Scientist: The target is a RiboL-PSP-HEPN domain-containing protein from Enterobacterales, possibly just one domain of it: MGSVKSQMMEDEANEDMYEWIRGRASSDVEEGDDEWETLKIQYLNGSHVDYDDWDDVDYTEEIQWYSKEELAFPLFNKQMDEIRNSLTDNNSPIVLKMKFAYIVTLMESCLGDILIGTVFSDVYYLVNAMKKVPELSSTKLTLLEIHNSSDVVKKTVLMILGRVIYHKIDKVIDIYKNVLGEDTPESIKEKKENIKNIVMLRHDIVHRNGFDHAGKEIYITVEVYTKAVDDVVDFVQSMHEYAQWAKANYLFKDSEF

The starting nanobody, numbered sequentially along the chain, is: EVQLVESGGGLVQAGGSLRLSCAASGFTVSTAIMTWYRQAPGKEREWVAAIAIDGRTKYADSVKGRFTISRDNSKNTVYLQMNSLKPEDTAVYYCNVHYKDSRGYYREYWGQGTQVTVSS

A model of the two together, with the target as the first chain:
């Protein structure tokens, strides 16, 4: 079950796949036929991507941008300060709901940027990601894909990590643990259930037309809003500190030689 | 309250020496990873030297053999002895700490920085 927005995005994605397959399949091939299913597998594996268009894009600069993870957390803090300071003496209930939903979006963006930045900061983290993140460890590249791009491994890692759903908090914490090679700290364990509740409230605002699971209308008071800002900032700070600790500790793992 | 206070910066001639100090309060330096960074104008901050909880040290290639990081647990202070200084060493030097507090929280703090200027 999805919201109207979620359903529209699924419909658009399926329509693109349909058109790609129809343009390549024999005119008498129907959905479900062997040729159709082979083309569907090719589409889902990225064969619909025109590799001739890749050679003009300098992914080195994009990857270098993410490798500067120190920029992600300061930017997030500035954005959250703006969100916190956007309150007035008279706050529209619908606007508070919209801003509340955006708090979760900013969290997702920062958590993704910290992770991607860490993955590209050292080959140790890149290899951990490829070995231990299920979406990465299950990914295959064809010889043509490798031929067409010298950076195809890093581009693929960037694309897949960019598609992770960063409000799925338990999964994100597991990915961080696997990539960083460090046990999840108590600060994150203590905070994660509250963050999951904030994410659920955002889900209900966006996908349940502002009503909770029990059918009761959601009101976002200034107190609830302000607490959510503070709790999300605190959680993201803990995730940032976790990544920074892992990097500092890894420095000395090399000195065993 | 955690504080890191750097001192010992200044103007020095090339080939000279300076000793930077980072006085820590609110945590014990022997339970922390302590790191010196530097940032020259128009450049990104770069890692210089670090001392681990167990006392092992690491140095950036650009400073190996010239700089020595150390700590004095009785004064809760970390030092950076800088010898054979070059104009390229001109920067603001920052003390950084990573430690795990008694509740299992990872913490990071920065000092305010101290200016080092090496004239030719």
């Amino acid at each position: 079950m999805g919201s109207v927005k979620s359903q529209m995005m699924e419909d658009e994605a399926n329509e693109d796949m349909y058109e790609w397959i129809r343009g390549r399949a024999s005119s008498d091939v129907e959905e479900g036929d062997d040729e159709w299913e082979t083309l569907k597998i090719q589409y889902l594996n990225g064969s619909h991507v025109d590799y001739d268009d890749w050679d003009d894009v300098d992914y080195t600069e994009e990857i270098q941008w993410y490798s500067k993870e120190e920029l992600a957390f300061p930017l997030f803090n500035k954005q959250m300060d703006e969100i916190r300071n956007s309150l007035t003496d008279n706050n529209s209930p619908i606007v508070l709901k919209m801003k509340f939903a955006y708090i979760v979006t900013l969290m997702e963006s920062c958590l993704g940027d910290i992770l991607i930045g860490t993955v590209f900061s050292d080959v140790y983290y890149l290899v951990n990601a490829m070995k231990k993140v299920p979406e990465l460890s299950s990914t295959k590249l064809t010889l043509l894909e490798i031929h067409n791009s010298s950076d195809v491994v890093k581009k693929t890692v960037l694309m897949i990590l960019g598609r992770v759903i960063y409000h799925k908090i338990d999964k994100v914490i597991d990915i961080y643990k696997n990539v960083l090679g460090e046990d999840t700290p108590e600060s994150i364990k203590e905070k994660k259930e509250n963050i999951k509740n904030i994410v659920m409230l955002r889900h209900d605002i966006v996908h349940r037309n502002g009503f909770d699971h029990a059918g009761k209308e959601i009101y976002i008071t200034v107190e609830v809003y302000t607490k959510a800002v503070d709790d999300v900032v605190d959680f993201v700070q803990s995730m940032h500190e976790y990544a920074q600790w892992a990097k500092a500790n890894y420095l000395f793992k090399d000195s065993e030689f | 309250e955690v504080q890191l206070v750097e001192s010992g910066g200044g103007l020095v001639q090339a080939g000279g020496s300076l000793r930077l100090s980072c006085a820590a309060s609110g945590f014990t330096v022997s339970t922390a990873i302590m790191t010196w960074y530097r940032q020259a104008p128009g450049k990104e901050r770069e890692w210089v030297a670090a001392i681990a909880i167990d006392g092992r040290t690491k140095y950036a290639d650009s400073v190996k053999g010239r700089f020595t990081i150390s700590r004095d647990n009785s004064k809760n202070t970390v030092y950076l002895q800088m010898n054979s200084l070059k104009p390229e060493d001109t920067a603001v030097y920052y003390c950084n700490v990573h430690y795990k507090d008694s509740r299992g929280y990872y913490r990071e703090y920065w000092g305010q920085g101290t200016q080092v200027t090496v004239s030719s």

Colleague: All the structures and outcomes here come from computational prediction, not from measurement.

Scientist: Give me a call on I51L in the nanobody's CDR2: keep, cut, or indifferent?

Colleague: Indifferent; predicted binding is flat. Ile51 only grazes the target's Phe252, and leucine does the same, so exchanging these similar hydrophobic side chains changes little. The parent sequence, meaning the best design so far, keeps isoleucine.

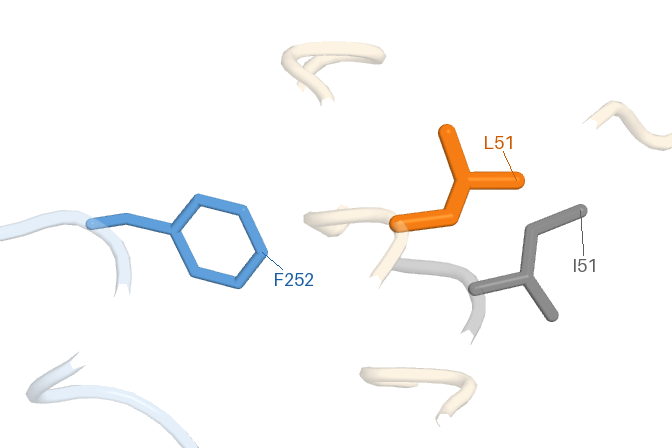
I51L beside the target's Phe252, with the old side chain gray, the new one orange and target residues blue. Each close-up shows one of several predicted models, with close polar atoms joined by dashes; some don't hold up in repeat predictions, and the text doesn't count them.

Scientist: Say whether A52V+T57L, also in CDR2, hurts or helps binding.

Colleague: It hurts predicted binding badly. In the parent sequence, Ala52 rests against the target's Phe252, while Thr57 just brushes it. The mutant cannot be placed reliably on the target. Valine may crowd the phenyl ring, or leucine may disturb the loop, but the two effects can't be separated.

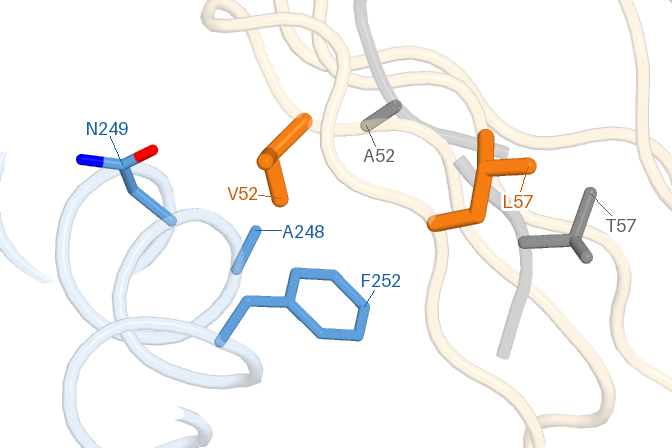
A52V+T57L with the target's Ala248, Asn249 and Phe252.

Scientist: Is the Y105L mutant, in CDR3, predicted to bind more strongly?

Colleague: No, it appears to bind more weakly. Tyr105 lies against the target's Ser187 and Glu190 and hydrogen-bonds to that glutamate. The mutant's position is uncertain, but leucine has neither a flat ring nor a hydroxyl, which plausibly makes it a poor partner for this polar patch.

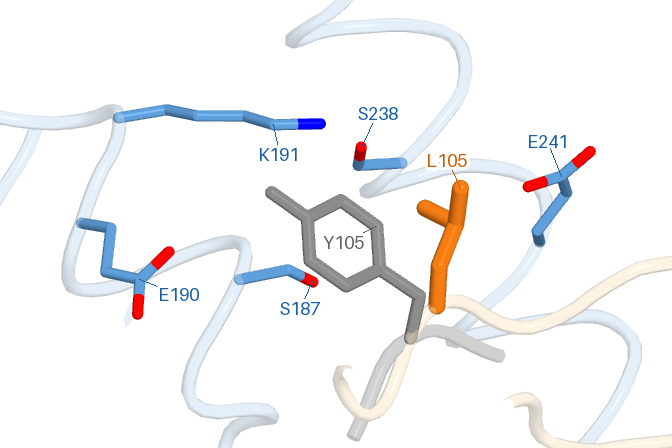
Y105L with the target's Ser187, Glu190, Lys191, Ser238 and Glu241.

Scientist: Next door, what's your call on Y106W?

Colleague: Cut; predicted binding worsens. Tyr106 nestles among the target's Pro185, Glu241, Tyr242 and Trp245, a largely ring-lined site that suits an aromatic side chain. With tryptophan, no dependable binding arrangement emerges. I infer that the site is particular about shape and accommodates the larger double ring poorly.

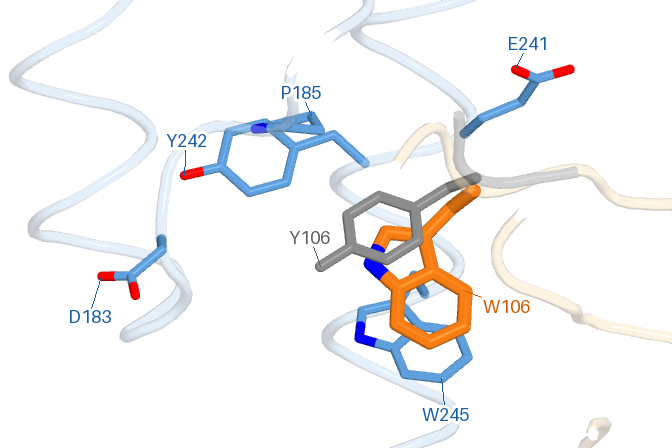
Y106W laid onto the parent's pose, with the target's Asp183, Pro185, Glu241, Tyr242 and Trp245.

Scientist: Does R107K, further along CDR3, hurt or help?

Colleague: It helps predicted binding, and Lys107 enters the parent sequence. Arginine and lysine both make only glancing contact with the target's Glu241, and both offer a positive charge near that acid. The contacts don't explain the gain.

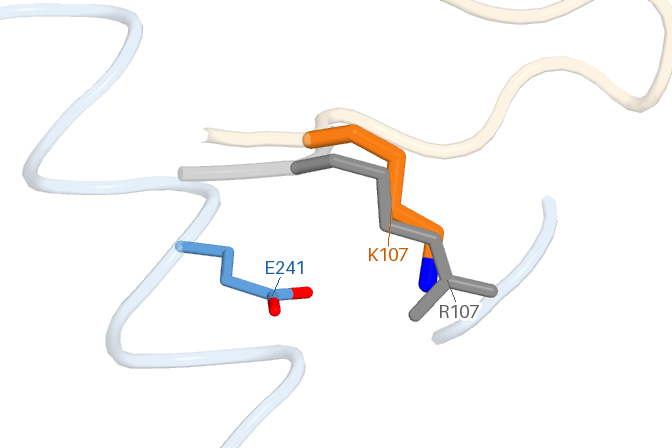
R107K beside the target's Glu241.

Scientist: Is H98N+E108D, both in CDR3, expected to bind more strongly?

Colleague: Yes, it appears to, and both substitutions carry forward. His98 lies against the target's Gln244, Trp245 and Ala248; the smaller Asn98 retains Trp245 and Ala248 but lets go of Gln244. Glu108 has no consistent contact, whereas Asp108 hydrogen-bonds to the target's His240 and meets Glu241 and Gln244. The shorter side chains may let the loop settle against this helix, though neither can take the credit alone.

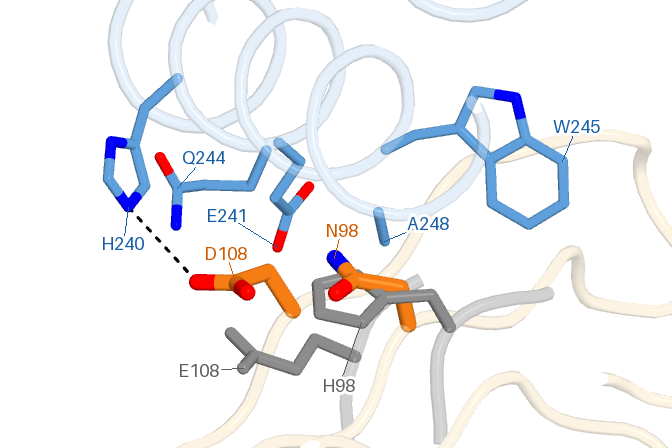
H98N+E108D with the target's His240, Glu241, Gln244, Trp245 and Ala248.

Scientist: Keep, cut, or indifferent on Y105R?

Colleague: Cut; predicted binding falls sharply. Arginine could in principle pair with the target's Glu190, tyrosine's hydrogen-bond partner, yet the mutant finds no convincing placement. Taken with leucine, this suggests that the site needs tyrosine's rigid ring and precisely positioned hydroxyl, for which a flexible charged chain is no replacement.

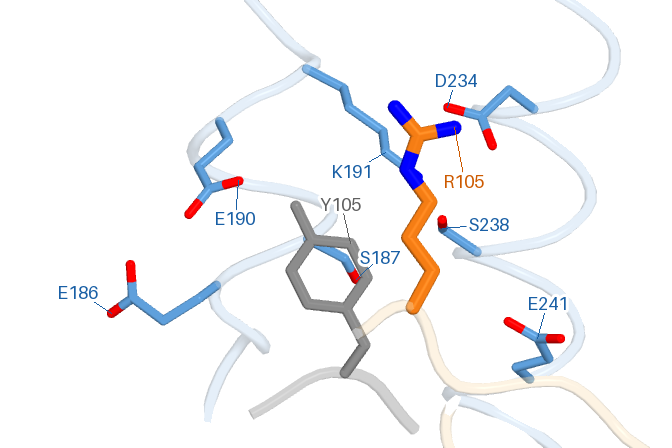
Y105R laid onto the parent's pose, with the target's Glu186, Ser187, Glu190, Lys191, Asp234, Ser238 and Glu241.

Scientist: Tell me whether N98E helps or hurts.

Colleague: It hurts greatly, by the prediction. Asn98 sits against the target's Trp245 and Ala248, and with glutamate the modelled complex becomes unreliable. A longer, charged side chain probably pays a price for shedding water beside these nonpolar groups, and the target's nearby Glu241 may repel it.

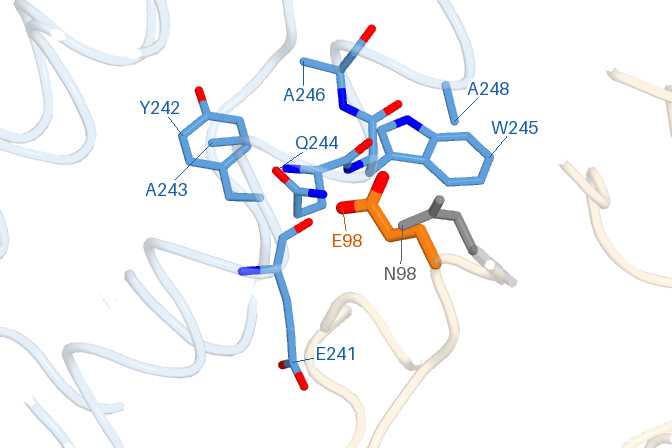
N98E laid onto the parent's pose, with the target's Glu241, Tyr242, Ala243, Gln244, Trp245, Ala246 and Ala248.

Scientist: Is Y106K predicted to bind more strongly?

Colleague: No, it appears to bind far more weakly, and its location on the target is unresolved. Lysine might complement the target's Glu241, but it lacks the broad face that Tyr106 presents to Pro185, Tyr242 and Trp245. Since tryptophan also loses ground, the site seems to want a ring of about tyrosine's size.

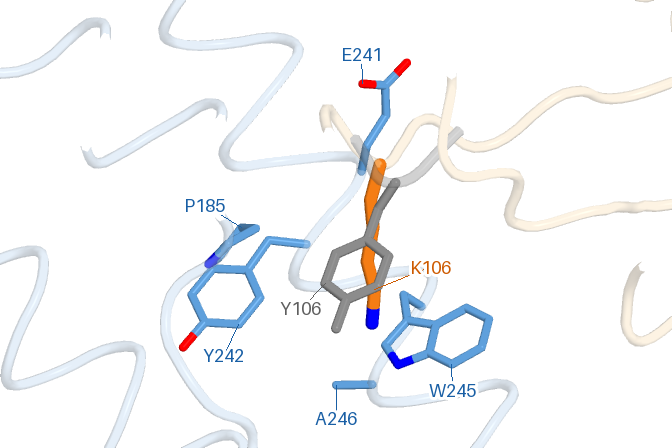
Y106K laid onto the parent's pose, with the target's Pro185, Glu241, Tyr242, Trp245 and Ala246.

Scientist: Give me a call on K58M+Y105H, which spans CDR2 and CDR3.

Colleague: Cut; predicted binding is much worse. In the parent sequence, Lys58 leans on the target's Phe252 and Tyr105 bonds to Glu190. The mutant yields no trustworthy contacts to compare. Methionine removes a charge beside an aromatic ring, and histidine has less reach than tyrosine. Either or both could be responsible.

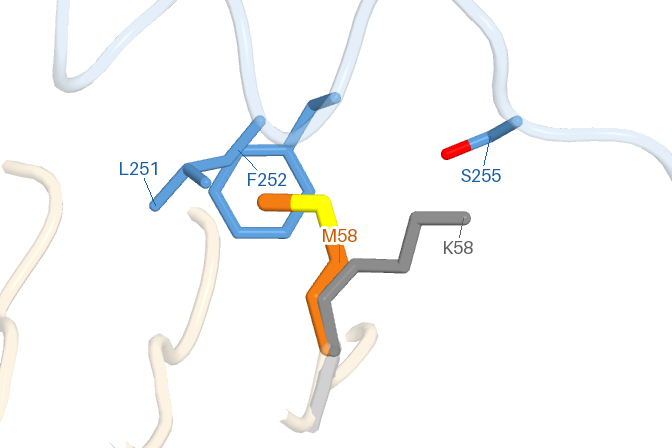
K58M laid onto the parent's pose, with the target's Leu251, Phe252 and Ser255.

Scientist: Does R56Y, in CDR2, hurt or help?

Colleague: It hurts predicted binding severely. Arg56 both lies against the target's Phe252 and hydrogen-bonds to its backbone. Tyrosine could offer ring stacking, but the mutant has no well-defined docking position. A rigid ring probably cannot reproduce arginine's combination of reach and hydrogen bonding.

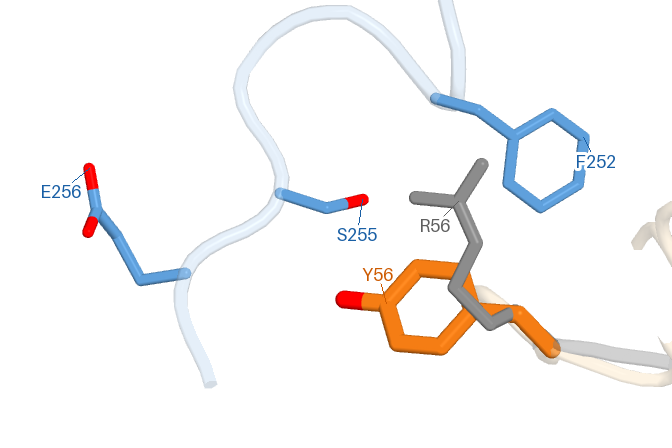
R56Y laid onto the parent's pose, with the target's Phe252, Ser255 and Glu256.

Scientist: Should we expect N98F to bind more strongly?

Colleague: No, it is predicted to bind much more weakly. Asn98's contacts with the target's Trp245 and Ala248 might seem to invite a hydrophobic ring, yet the mutant cannot be positioned with any certainty. Histidine is accommodated here in the starting design, so I suspect phenylalanine is too bulky, lacks a needed polar group, or both.

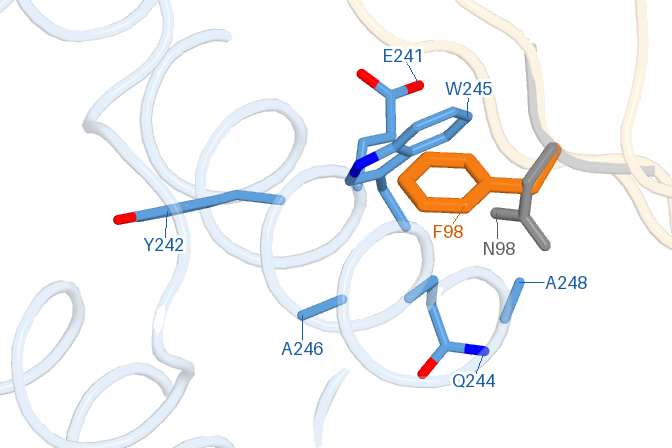
N98F laid onto the parent's pose, with the target's Glu241, Tyr242, Gln244, Trp245, Ala246 and Ala248.

Scientist: And R56L: keep, cut, or indifferent?

Colleague: Cut; predicted binding drops steeply, leaving no credible arrangement to inspect. Leucine could supply nonpolar contact with the target's Phe252, but its side chain cannot make Arg56's hydrogen bond to the backbone. Like tyrosine, it also removes the positive charge, so covering the ring is apparently not enough.

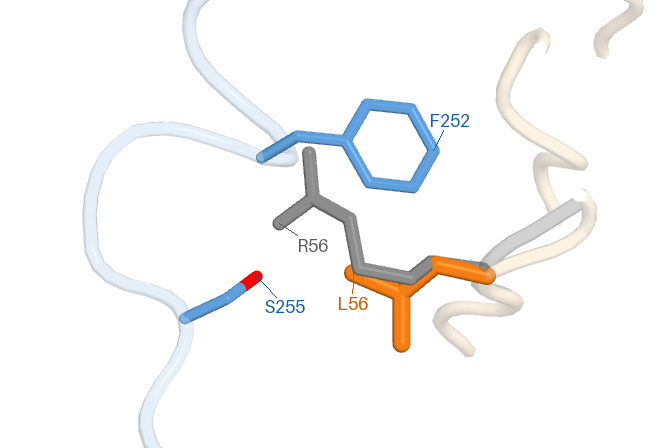
R56L laid onto the parent's pose, with the target's Phe252 and Ser255.

Scientist: Say whether K58S hurts or helps.

Colleague: It hurts predicted binding a great deal, and the mutant's placement is in doubt. Serine is probably too short to replace Lys58's contact with the target's Phe252, and it has no charge. Here the substitution stands alone, so lysine itself seems to matter, though whether through length or charge remains open.

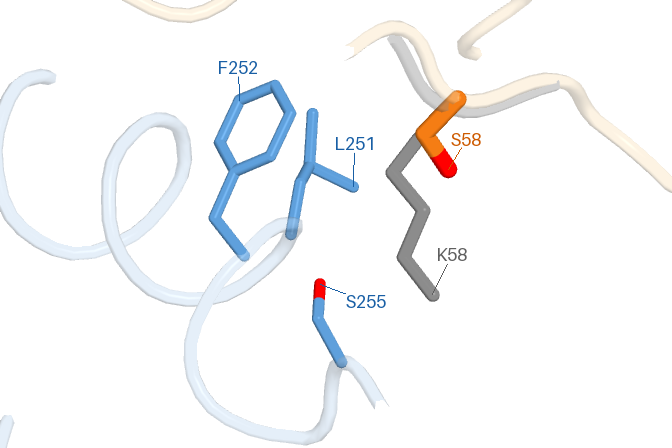
K58S laid onto the parent's pose, with the target's Leu251, Phe252 and Ser255.

Scientist: Is D108H, in CDR3, predicted to bind more strongly?

Colleague: Yes, it appears to, so His108 joins the parent sequence. Aspartate's hydrogen bond to the target's His240 and its contact with Glu241 disappear. Histidine instead rests against Gln244 and hydrogen-bonds to it, while the nanobody's Asn98 gains a hydrogen bond to the backbone of the target's Trp245. Removing a negative charge beside Glu241 may help the loop sit better.

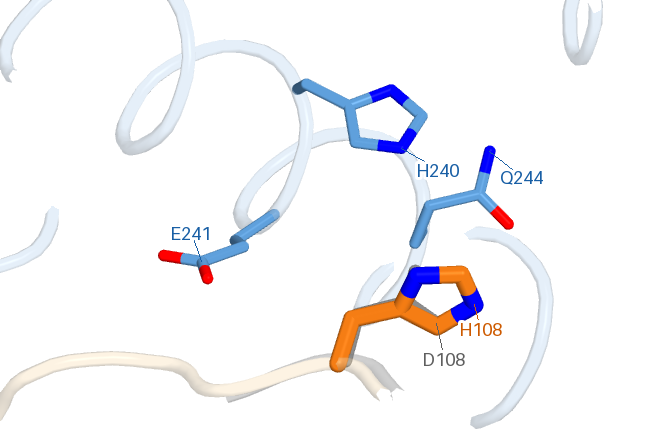
D108H with the target's His240, Glu241 and Gln244.

Scientist: Which design is best overall?

Colleague: The one carrying H98N+R107K+E108H relative to the start. Its modelled interface is confident and its predicted binding far better: EVQLVESGGGLVQAGGSLRLSCAASGFTVSTAIMTWYRQAPGKEREWVAAIAIDGRTKYADSVKGRFTISRDNSKNTVYLQMNSLKPEDTAVYYCNVNYKDSRGYYKHYWGQGTQVTVSS

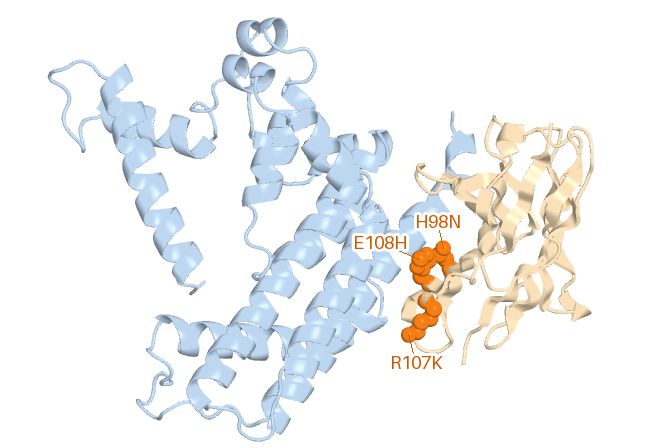
The final complex, with the target pale blue, the nanobody pale orange and side chains that differ from the start as orange spheres.

Scientist: So what does this target want from a binder?

Colleague: The predictions favor surrounding the target's Phe252 with small Ala50 and Ala52 and long, positively charged Arg56 and Lys58, with the arginine bonding to its backbone. In CDR3, they favor Tyr105 bonded to the target's Glu190, and Tyr106 fitted among its Pro185, Tyr242 and Trp245. Along the target helix, they favor compact, neutral, polar Asn98 at Trp245 and His108 at Gln244. Lysine is preferred at nanobody position 107, for unclear reasons.

The nanobody's Ile33 also meets the target's Trp245, Ala248 and Asn249, Trp47 meets Leu251, and Glu44 touches Lys68, though without its initial salt bridge. Those positions, like Ala50, are untested.

The predictions argue against replacing either CDR3 tyrosine, giving up Arg56 or Lys58, putting an acid or a large nonpolar ring at position 98, or enlarging positions 52 and 57 together.